# Antibody Fv substitutions against Thermosipho melanesiensis GroES

A glutamate on one strand of the target, ringed by hydrogen bonds from the antibody's CDR-H2 loop, is the most distinctive residue of this site. The target is the co-chaperonin GroES from Thermosipho melanesiensis. Every verdict on binding here comes from scoring a predicted structure, so neither structures nor outcomes are measured.

Target sequence: MKVRPLGARLLIKPIQEEKRTEGGIVLPDTAKEKPMKAEVVAVGNLEDSDVDIVVGDKVIFSKYSGTEIKIEDDDYIIIDVEDILAKIED

Starting Fv: VH: QVQLQESGGGLVNLGGSMTLSCVASGFTNNYGVMSWVRQTPEKTLELVAAISAFGMNLYYPDTLKGRVTISRDNAKKTLYLQMSSLNFEDTALYYCAREDKEINVMGYWGQGTTVTVSS VL: DIELTQSPPSLPVSLGDQVSISCRSSQSVVSSNGKTRLHWYLQKPGQSPKLVIYKVSNRASGVPDRFSGSGSGTDFTLKISRVAAEDLGLYFCSQSLELSLTFGSGTKLEIK

In silico complex, binder last:
């Protein structure tokens, strides 16, 4: 079964946090949620968007944005492209 | 080794509140469905609450809605349960359970923490 | 909620016996990807539940081949072909179609 987002939406899969922080100490929190990283699994219709996001891209999004769904026993998020904060580039 | 360790049980007064915690360790994937399942003195198992892998979907049985809250902190690898307005039927052994992502079934269970409601 | 009707509630046995435990669901437990999400757990005295069979017929890691599961429609069976002492305890069927997990009432496998 394959799921394609409708409209200006993405299907993303969150990535586990890596330990690539520069060894810094986690200081008292600002109460603000940390952004999460994800891989883009599918794209909807982005024709009117200024973004060049394609399947396989890695993105940063606000925690708890979008809708969590389970597809064939795996967990994904459908999210509006407007809730994507950044694209990770090499 | 994979472990789930519950804590926070004990004696509570009728009408009181409780908070249970479950710390997960040894998992290579921090994102999996988690739940609280309790075992009554009659040995029946019943779901208390469940939470999806990323925390966006919650489930509570109708009989417990309004007095139960499940939450998770994936950075701390900790699952929480808050219950209020406790009654005698809440006396049980409370298990933390977690999805085994390789088979997509609740395959990991803690030792449980006992809650006893008394007057 | 999906109700699971488990029988019998108690199974007195002799070691070496073949036994079967029945579980019936009140409605389909087949997910949208075609997998039947009906499972079996064993709880030995003083221990937490441990998975024995998942998705009808798959043995969990470390479970001996004397355990087998089967099912058709809403009727499911756990079979133990030669009961050993380590098989004694309380068996539960369980369904996990959605987050709303439910359990059968249990079957106590004990020595006559």
């Amino acid at each position: 079964m394959k799921v394609r987002p409708l409209g200006a939406r993405l299907l993303i899969k969150p990535i586990q946090e890596e330990k690539r922080t520069e060894g810094g100490i986690v200081l008292p929190d600002t109460a603000k949620e940390k952004p999460m990283k994800a891989e883009v699994v599918a794209v909807g219709n982005l024709e009117d968007s200024d973004v060049d996001i394609v399947v396989g891209d890695k993105v940063i999004f606000s925690k708890y944005s979008g809708t969590e769904i389970k597809i064939e026993d795996d967990d994904y998020i459908i999210i509006d492209v407007e809730d994507i904060l950044a694209k990770i580039e090499d | 080794q994979v472990q789930l360790q519950e804590s926070g049980g004990g004696l509570v007064n009728l009408g009181g509140s409780m908070t249970l915690s479950c710390v997960a360790s040894g998992f290579t994937n921090n994102y999996g469905v988690m739940s609280w399942v309790r075992q009554t003195p009659e040995k029946t198992l019943e779901l208390v609450a469940a939470i999806s892998a990323f925390g966006m979907n919650l489930y509570y049985p109708d009989t417990l809605k309004g007095r139960v809250t499940i939450s998770r902190d994936n950075a701390k690898k900790t699952l929480y349960l808050q219950m209020s307005s406790l009654n005698f039927e809440d006396t049980a052994l409370y298990y933390c359970a977690r999805e085994d992502k390789e088979i997509n079934v609740m395959g990991y269970w803690g030792q449980g923490t006992t809650v006893t409601v008394s007057s | 909620d999906i109700e699971l009707t488990q029988s019998p509630p108690s199974l007195p046995v002799s070691l070496g016996d073949q036994v079967s435990i029945s579980c019936r669901s009140s409605q389909s437990v087949v997910s949208s990807n075609g997998k039947t999400r009906l499972h079996w757990y064993l709880q030995k005295p003083g221990q937490s539940p441990k998975l024995v069979i998942y998705k009808v017929s798959n043995r969990a890691s470390g479970v001996p081949d004397r355990f087998s599961g089967s099912g058709s429609g809403t009727d499911f069976t756990l079979k133990i072909s030669r009961v050993a002492a380590e098989d004694l305890g309380l068996y539960f069927c369980s369904q996990s179609l959605e987050l709303s997990l439910t359990f059968g009432s249990g079957t106590k496998l004990e020595i006559k």

Numbering is sequential along each chain and follows no antibody scheme. The glutamate is target E68. In the starting model, CDR-H1 lies against target Q16, CDR-H3 meets target K70, D73 and D75, and basic light-chain residues gather around target D73.

Candidate 1. Heavy-chain T28N/N104R replaces a threonine whose backbone hydrogen-bonds to target Q16 and an asparagine that rests on target D73 and bonds to its backbone. The pair is predicted to bind far worse than the start. No reliable placement of the Fv emerges. Arginine may be too long for the space beside D73, but the effects of the two substitutions cannot be separated.

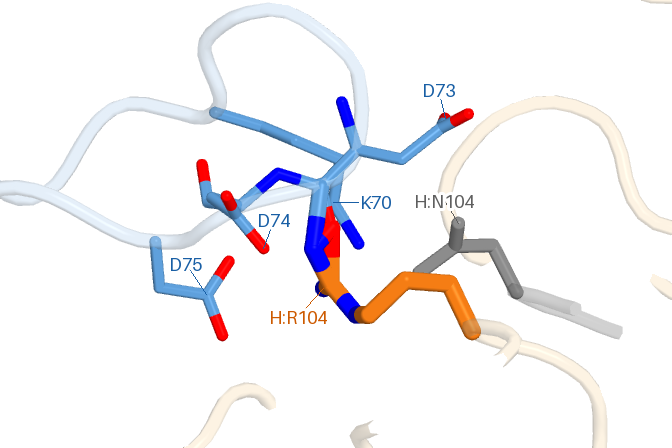
Heavy-chain N104R, with the old side chain gray, the new one orange, and target K70, D73, D74 and D75 blue. Only one of the repeated predictions is pictured each time, with dashes for its possible hydrogen bonds; the text follows the consensus of the predictions, so the two can differ.

Candidate 2. Heavy-chain F54R changes a residue that nestles among target P14, E68, D75, Y76 and I77 while its backbone bonds to E68. By the score it is far inferior, and the model gives no trustworthy complex. A flexible, charged side chain probably cannot stand in for a flat nonpolar ring against proline, tyrosine and isoleucine, even with acids nearby.

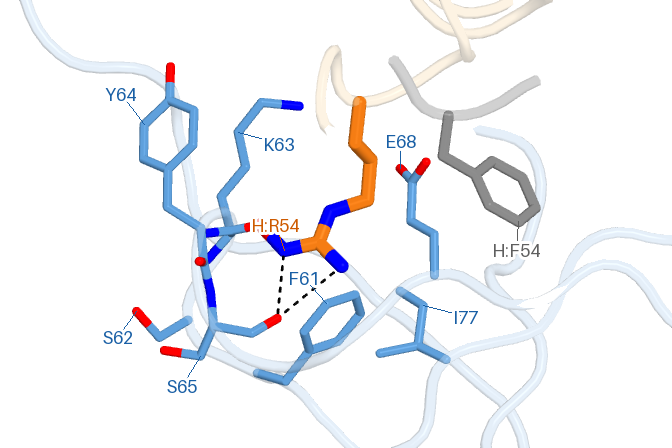
Heavy-chain F54R with target F61, K63, Y64, E68 and I77.

Candidate 3. Light-chain N33D puts an acid in place of an amide that touches target E72 and hydrogen-bonds to target D73. Predicted binding is about the same, and the substitution is not kept. The aspartate loses those contacts and sits near the like charge of D73. That this costs so little suggests a minor role for the position, perhaps because neighbouring light-chain salt bridges already hold D73.

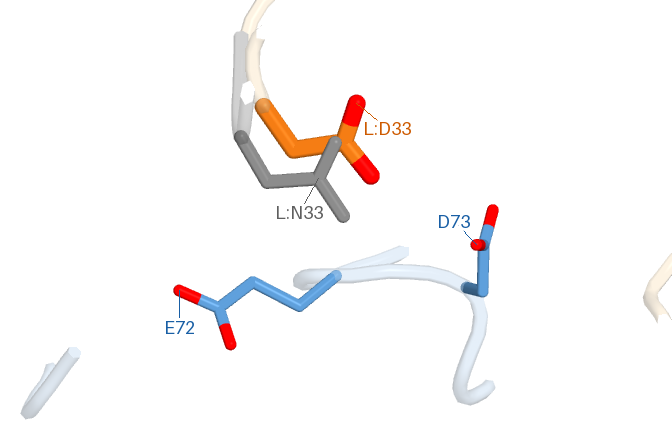
Light-chain N33D with target E72 and D73.

Candidate 4. Heavy-chain S52T adds a methyl group to a serine that hydrogen-bonds to target E68. The Fv is predicted to bind far worse, and its position on the target becomes uncertain. Since threonine keeps the hydroxyl, the likely trouble is its branch, which could crowd the loop or turn the hydroxyl away from E68.

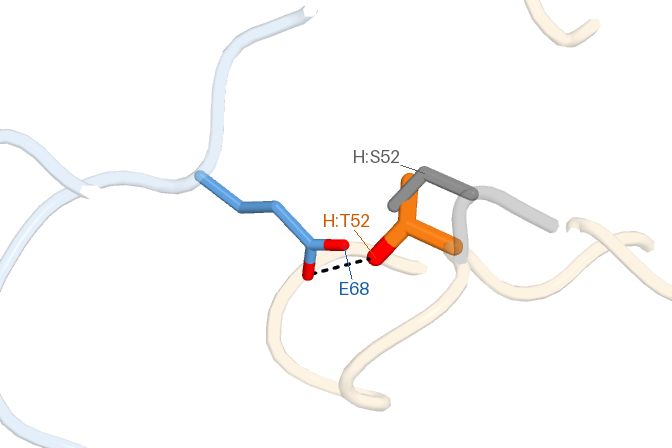
Heavy-chain S52T with target E68.

Candidate 5. Heavy-chain F54H offers a smaller, more polar ring to the patch that phenylalanine covers around target P14, Y76 and I77. It scores as far inferior to the working design. There is no dependable complex to inspect, but a ring alone appears insufficient: the size and nonpolar character of phenylalanine probably matter.

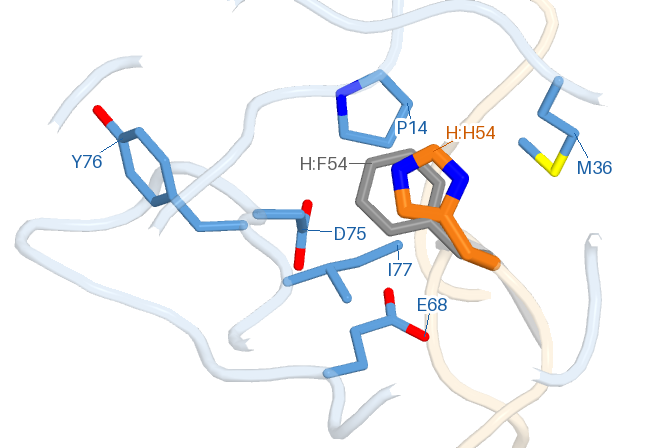
Heavy-chain F54H with target P14, M36, E68, D75, Y76 and I77.

Candidate 6. Heavy-chain M56H replaces a methionine that lies along target Y64, T67, E68 and I77 and bonds to E68 through its backbone. This candidate is predicted to bind worse. Its contacts cannot be read with confidence, though a rigid polar ring plausibly follows this surface less well than a flexible nonpolar chain.

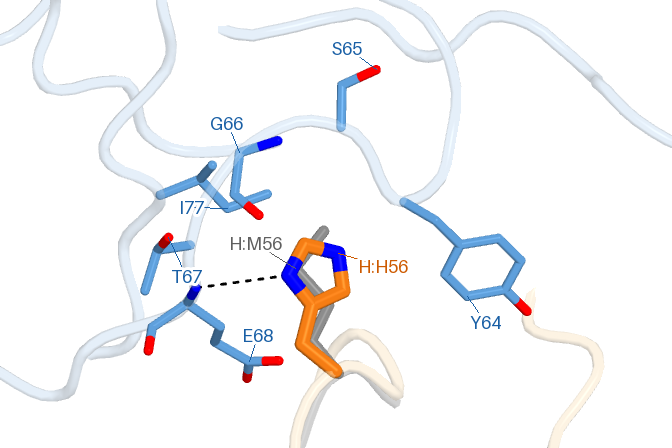
Heavy-chain M56H with target Y64, S65, G66, T67, E68 and I77.

Candidate 7. Heavy-chain T28D introduces a negative charge where threonine makes a backbone hydrogen bond to target Q16. It is superior by the score and becomes the working design. Aspartate makes the same backbone bond and adds no other, so the contacts do not explain the gain.

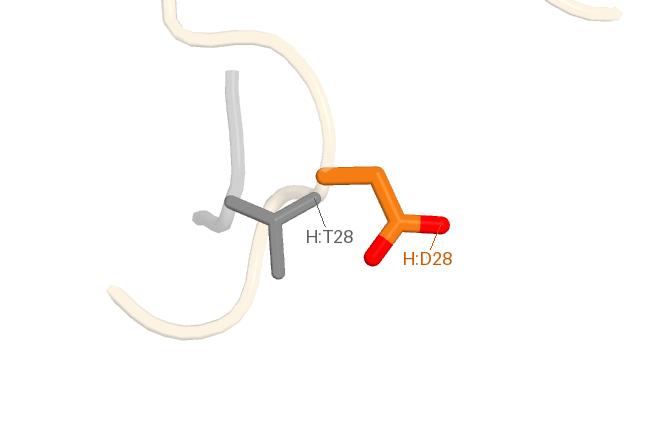
Heavy-chain T28D, with no target residue near enough to be drawn.

Candidate 8. Heavy-chain Y31R/N57S alters a tyrosine that leans on target Q16 and an asparagine that hydrogen-bonds to the backbone of target E68. Predicted binding is far worse than for the working design, and no convincing arrangement of the complex is found. Arginine may pack less well than the ring, or serine may be too short to reach the strand. Either or both could be responsible.

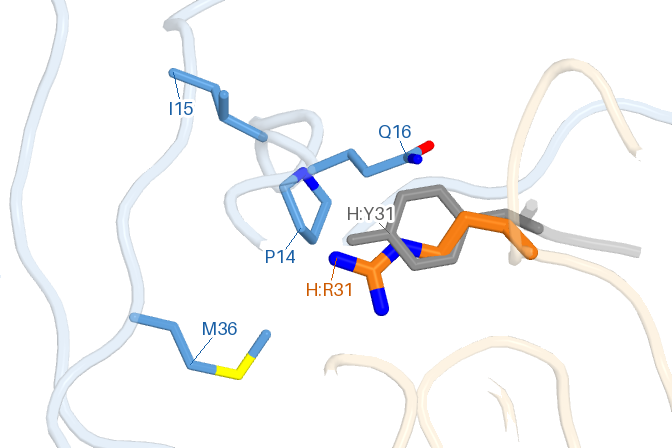
Heavy-chain Y31R with target P14, I15, Q16 and M36.

Candidate 9. Heavy-chain V33R/A53R replaces a valine that only grazes target K70 and an alanine that sits against target D75, its backbone bonded to target E68. The result is far inferior by the score. With no secure placement, the reasons are conjecture: arginine at position 33 could repel K70, and arginine at position 53 could overfill a tight space.

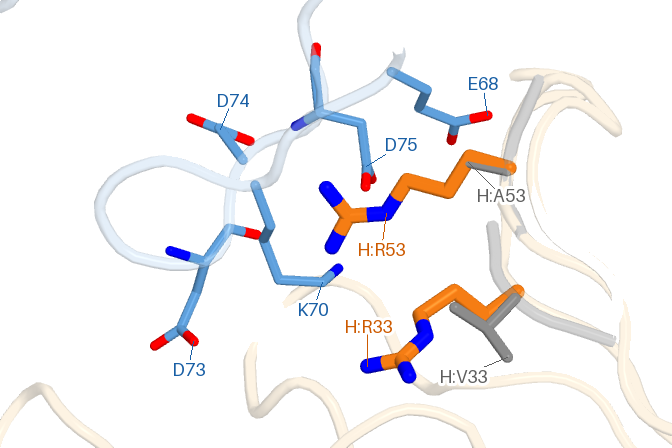
Heavy-chain V33R/A53R laid onto the earlier design's pose, with target E68, K70, D73, D74 and D75.

Candidate 10. Heavy-chain Y31F removes the hydroxyl from the ring that contacts target Q16. The candidate is predicted to bind better, and the substitution joins heavy-chain T28D in the working design. Phenylalanine touches target P14, I15 and M36 as well as Q16. Without a polar tip to accommodate, the ring can probably settle closer to these nonpolar residues.

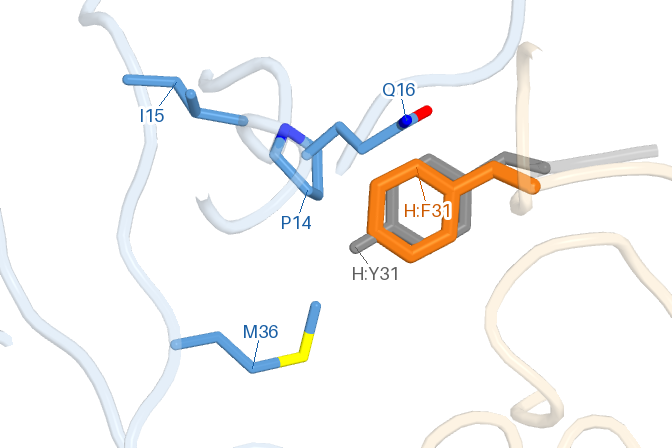
Heavy-chain Y31F with target P14, I15, Q16 and M36.

Candidate 11. Heavy-chain F54K puts lysine where the ring meets target P14, E68, D75, Y76 and I77. By the score it is far inferior, and the binding geometry is left unresolved. Lysine, arginine and histidine are all more polar than phenylalanine, and their shared outcome suggests that nonpolar packing here is worth more than any attraction to the nearby acids.

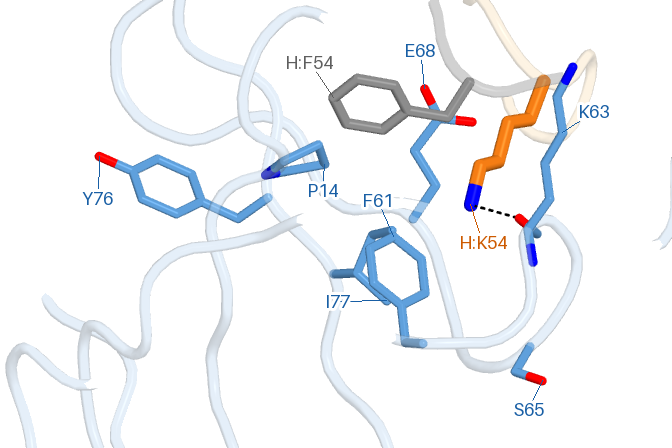
Heavy-chain F54K with target P14, F61, K63, S65, E68, Y76 and I77.

Candidate 12. Heavy-chain D28T/F31W restores threonine at the position whose backbone bonds to target Q16, and enlarges the ring lying on target P14, I15, Q16 and M36. Together they are predicted to bind worse. Threonine now only brushes Q16, while tryptophan keeps P14, Q16 and M36 but loses I15. The salt bridge from light-chain K35 to target D73 also disappears. The larger ring may shift the Fv, but undoing the favorable T28D could also account for the decline.

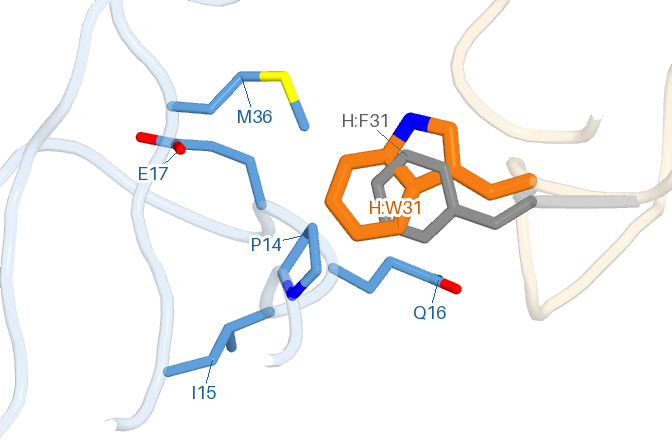
Heavy-chain F31W with target P14, I15, Q16, E17 and M36.

Candidate 13. Heavy-chain N57G/N104Q changes the asparagines that hydrogen-bond to the target backbone at E68 and D73, respectively. The pair proves far inferior by the score. Glycine hardly reaches E68, and glutamine still touches and bonds to D73, though no longer to its backbone. Elsewhere, heavy-chain F31 leaves target M36, light-chain N33 leaves target E72 and D73, and heavy-chain D73 comes near the like charge of target D29. The lost backbone bonds may have helped orient the Fv, although neither substitution can be singled out.

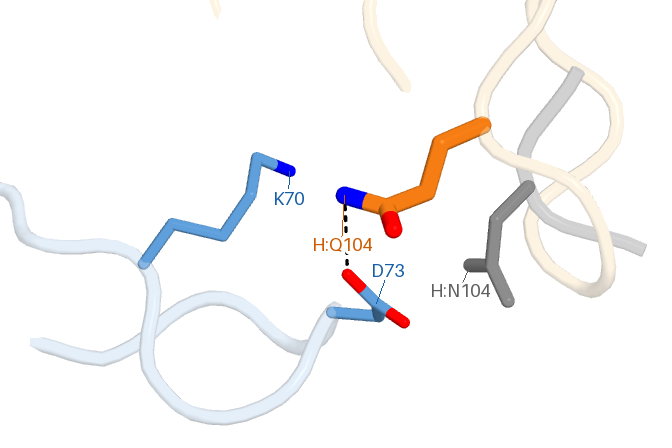
Heavy-chain N104Q with target K70 and D73.

Candidate 14. Heavy-chain A53W places an indole ring where alanine touches target D75 and bonds to target E68 through its backbone. It is predicted to bind far worse, with no credible docking. Lack of room is the likely cause, which would also fit the result of the earlier pair containing A53R.

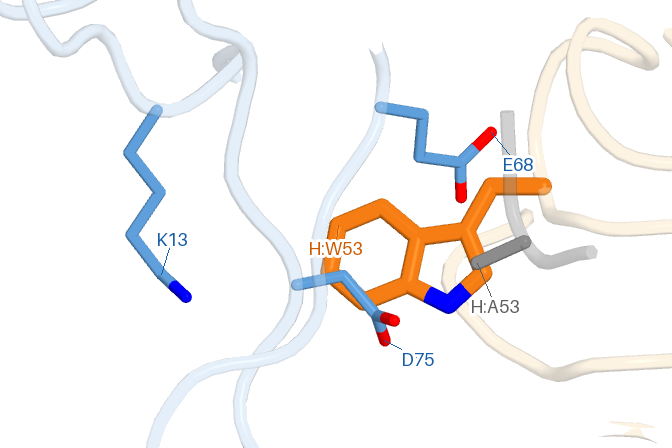
Heavy-chain A53W laid onto the earlier design's pose, with target K13, E68 and D75.

Candidate 15. Heavy-chain M56A shortens a residue that, in the working design, spans target Y64, G66, T67, E68 and I77, with a backbone bond to E68. The score puts it far below the working design. Alanine retains that bond and still touches Y64 and E68, but gives up G66, T67 and I77. Taken with M56H, this suggests that the position needs both reach and a pliable nonpolar side chain.

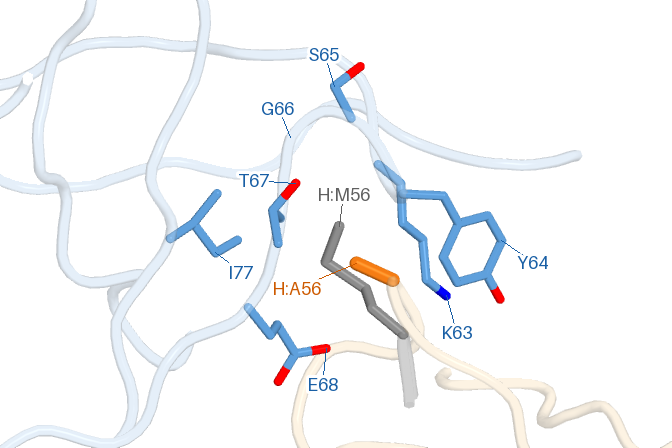
Heavy-chain M56A with target K63, Y64, S65, G66, T67, E68 and I77.

Candidate 16. Heavy-chain V33E/light-chain R37K replaces the valine at the fringe of target K70 and an arginine that forms a salt bridge with target D73. The combination is predicted to bind better, and both substitutions are kept. The new glutamate forms a salt bridge with K70 despite lying near the like charge of target D75. The lysine preserves the bridge to D73, while light-chain N33 loses contact with target E72 and D73. The added charge pair is a plausible source of the gain, but neither substitution is tested alone.

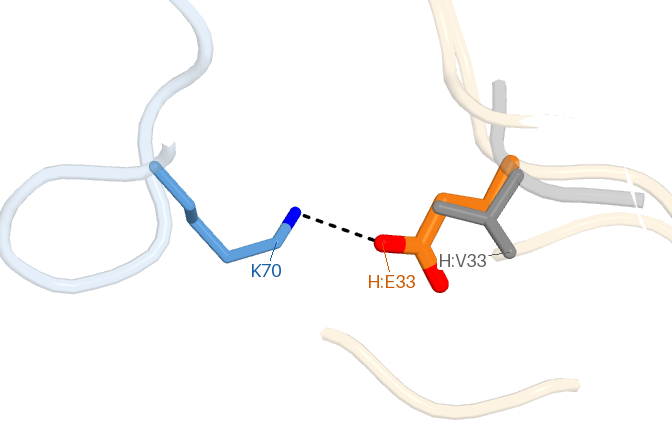
Heavy-chain V33E with target K70.

The best design overall is candidate 16, which carries heavy-chain T28D/Y31F/V33E and light-chain R37K. It is predicted to bind far better than the starting Fv, and its interface is modelled with moderate confidence.

Final Fv: VH: QVQLQESGGGLVNLGGSMTLSCVASGFDNNFGEMSWVRQTPEKTLELVAAISAFGMNLYYPDTLKGRVTISRDNAKKTLYLQMSSLNFEDTALYYCAREDKEINVMGYWGQGTTVTVSS VL: DIELTQSPPSLPVSLGDQVSISCRSSQSVVSSNGKTKLHWYLQKPGQSPKLVIYKVSNRASGVPDRFSGSGSGTDFTLKISRVAAEDLGLYFCSQSLELSLTFGSGTKLEIK

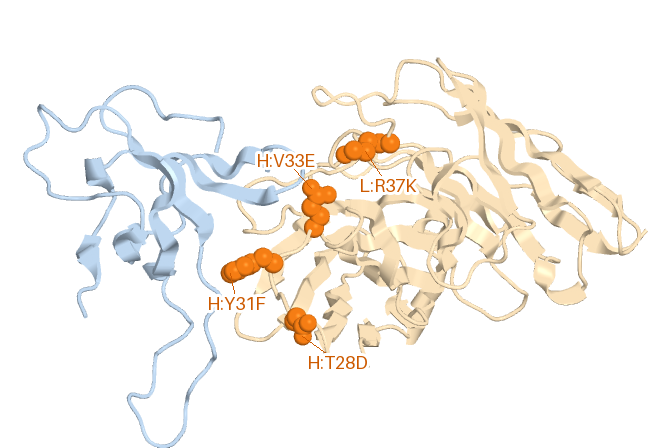
The whole final complex, with the target pale blue, the Fv pale orange and the side chains that differ from the start as orange spheres.

The predictions favor a binder whose CDR-H2 wraps target E68 in hydrogen bonds, from the hydroxyl of heavy-chain S52 and the backbone of heavy-chain A53 through M56. This loop does best with small residues at 52 and 53, phenylalanine at 54 against target P14, Y76 and I77, and a long, flexible, nonpolar methionine at 56. In CDR-H1, the predictions prefer phenylalanine to tyrosine at heavy-chain 31, beside target P14, I15 and Q16. They also prefer aspartate to threonine at heavy-chain 28, for no reason evident in the contacts.

On the charged side of the site, the favored design pairs heavy-chain E33 with target K70, heavy-chain K101 with target D75, and light-chain K35, K37 and K55 with target D73. It keeps heavy-chain N57 and N104 bonded to the target backbone. The evidence for those asparagines, and for E33 and K37, comes only from paired substitutions, and the other lysines are never varied. Light-chain N33 appears to matter little. The changes to avoid, by these predictions, are on the heavy chain: branching at 52, bulk at 53, polar or basic replacements at 54, and a short side chain or polar ring at 56.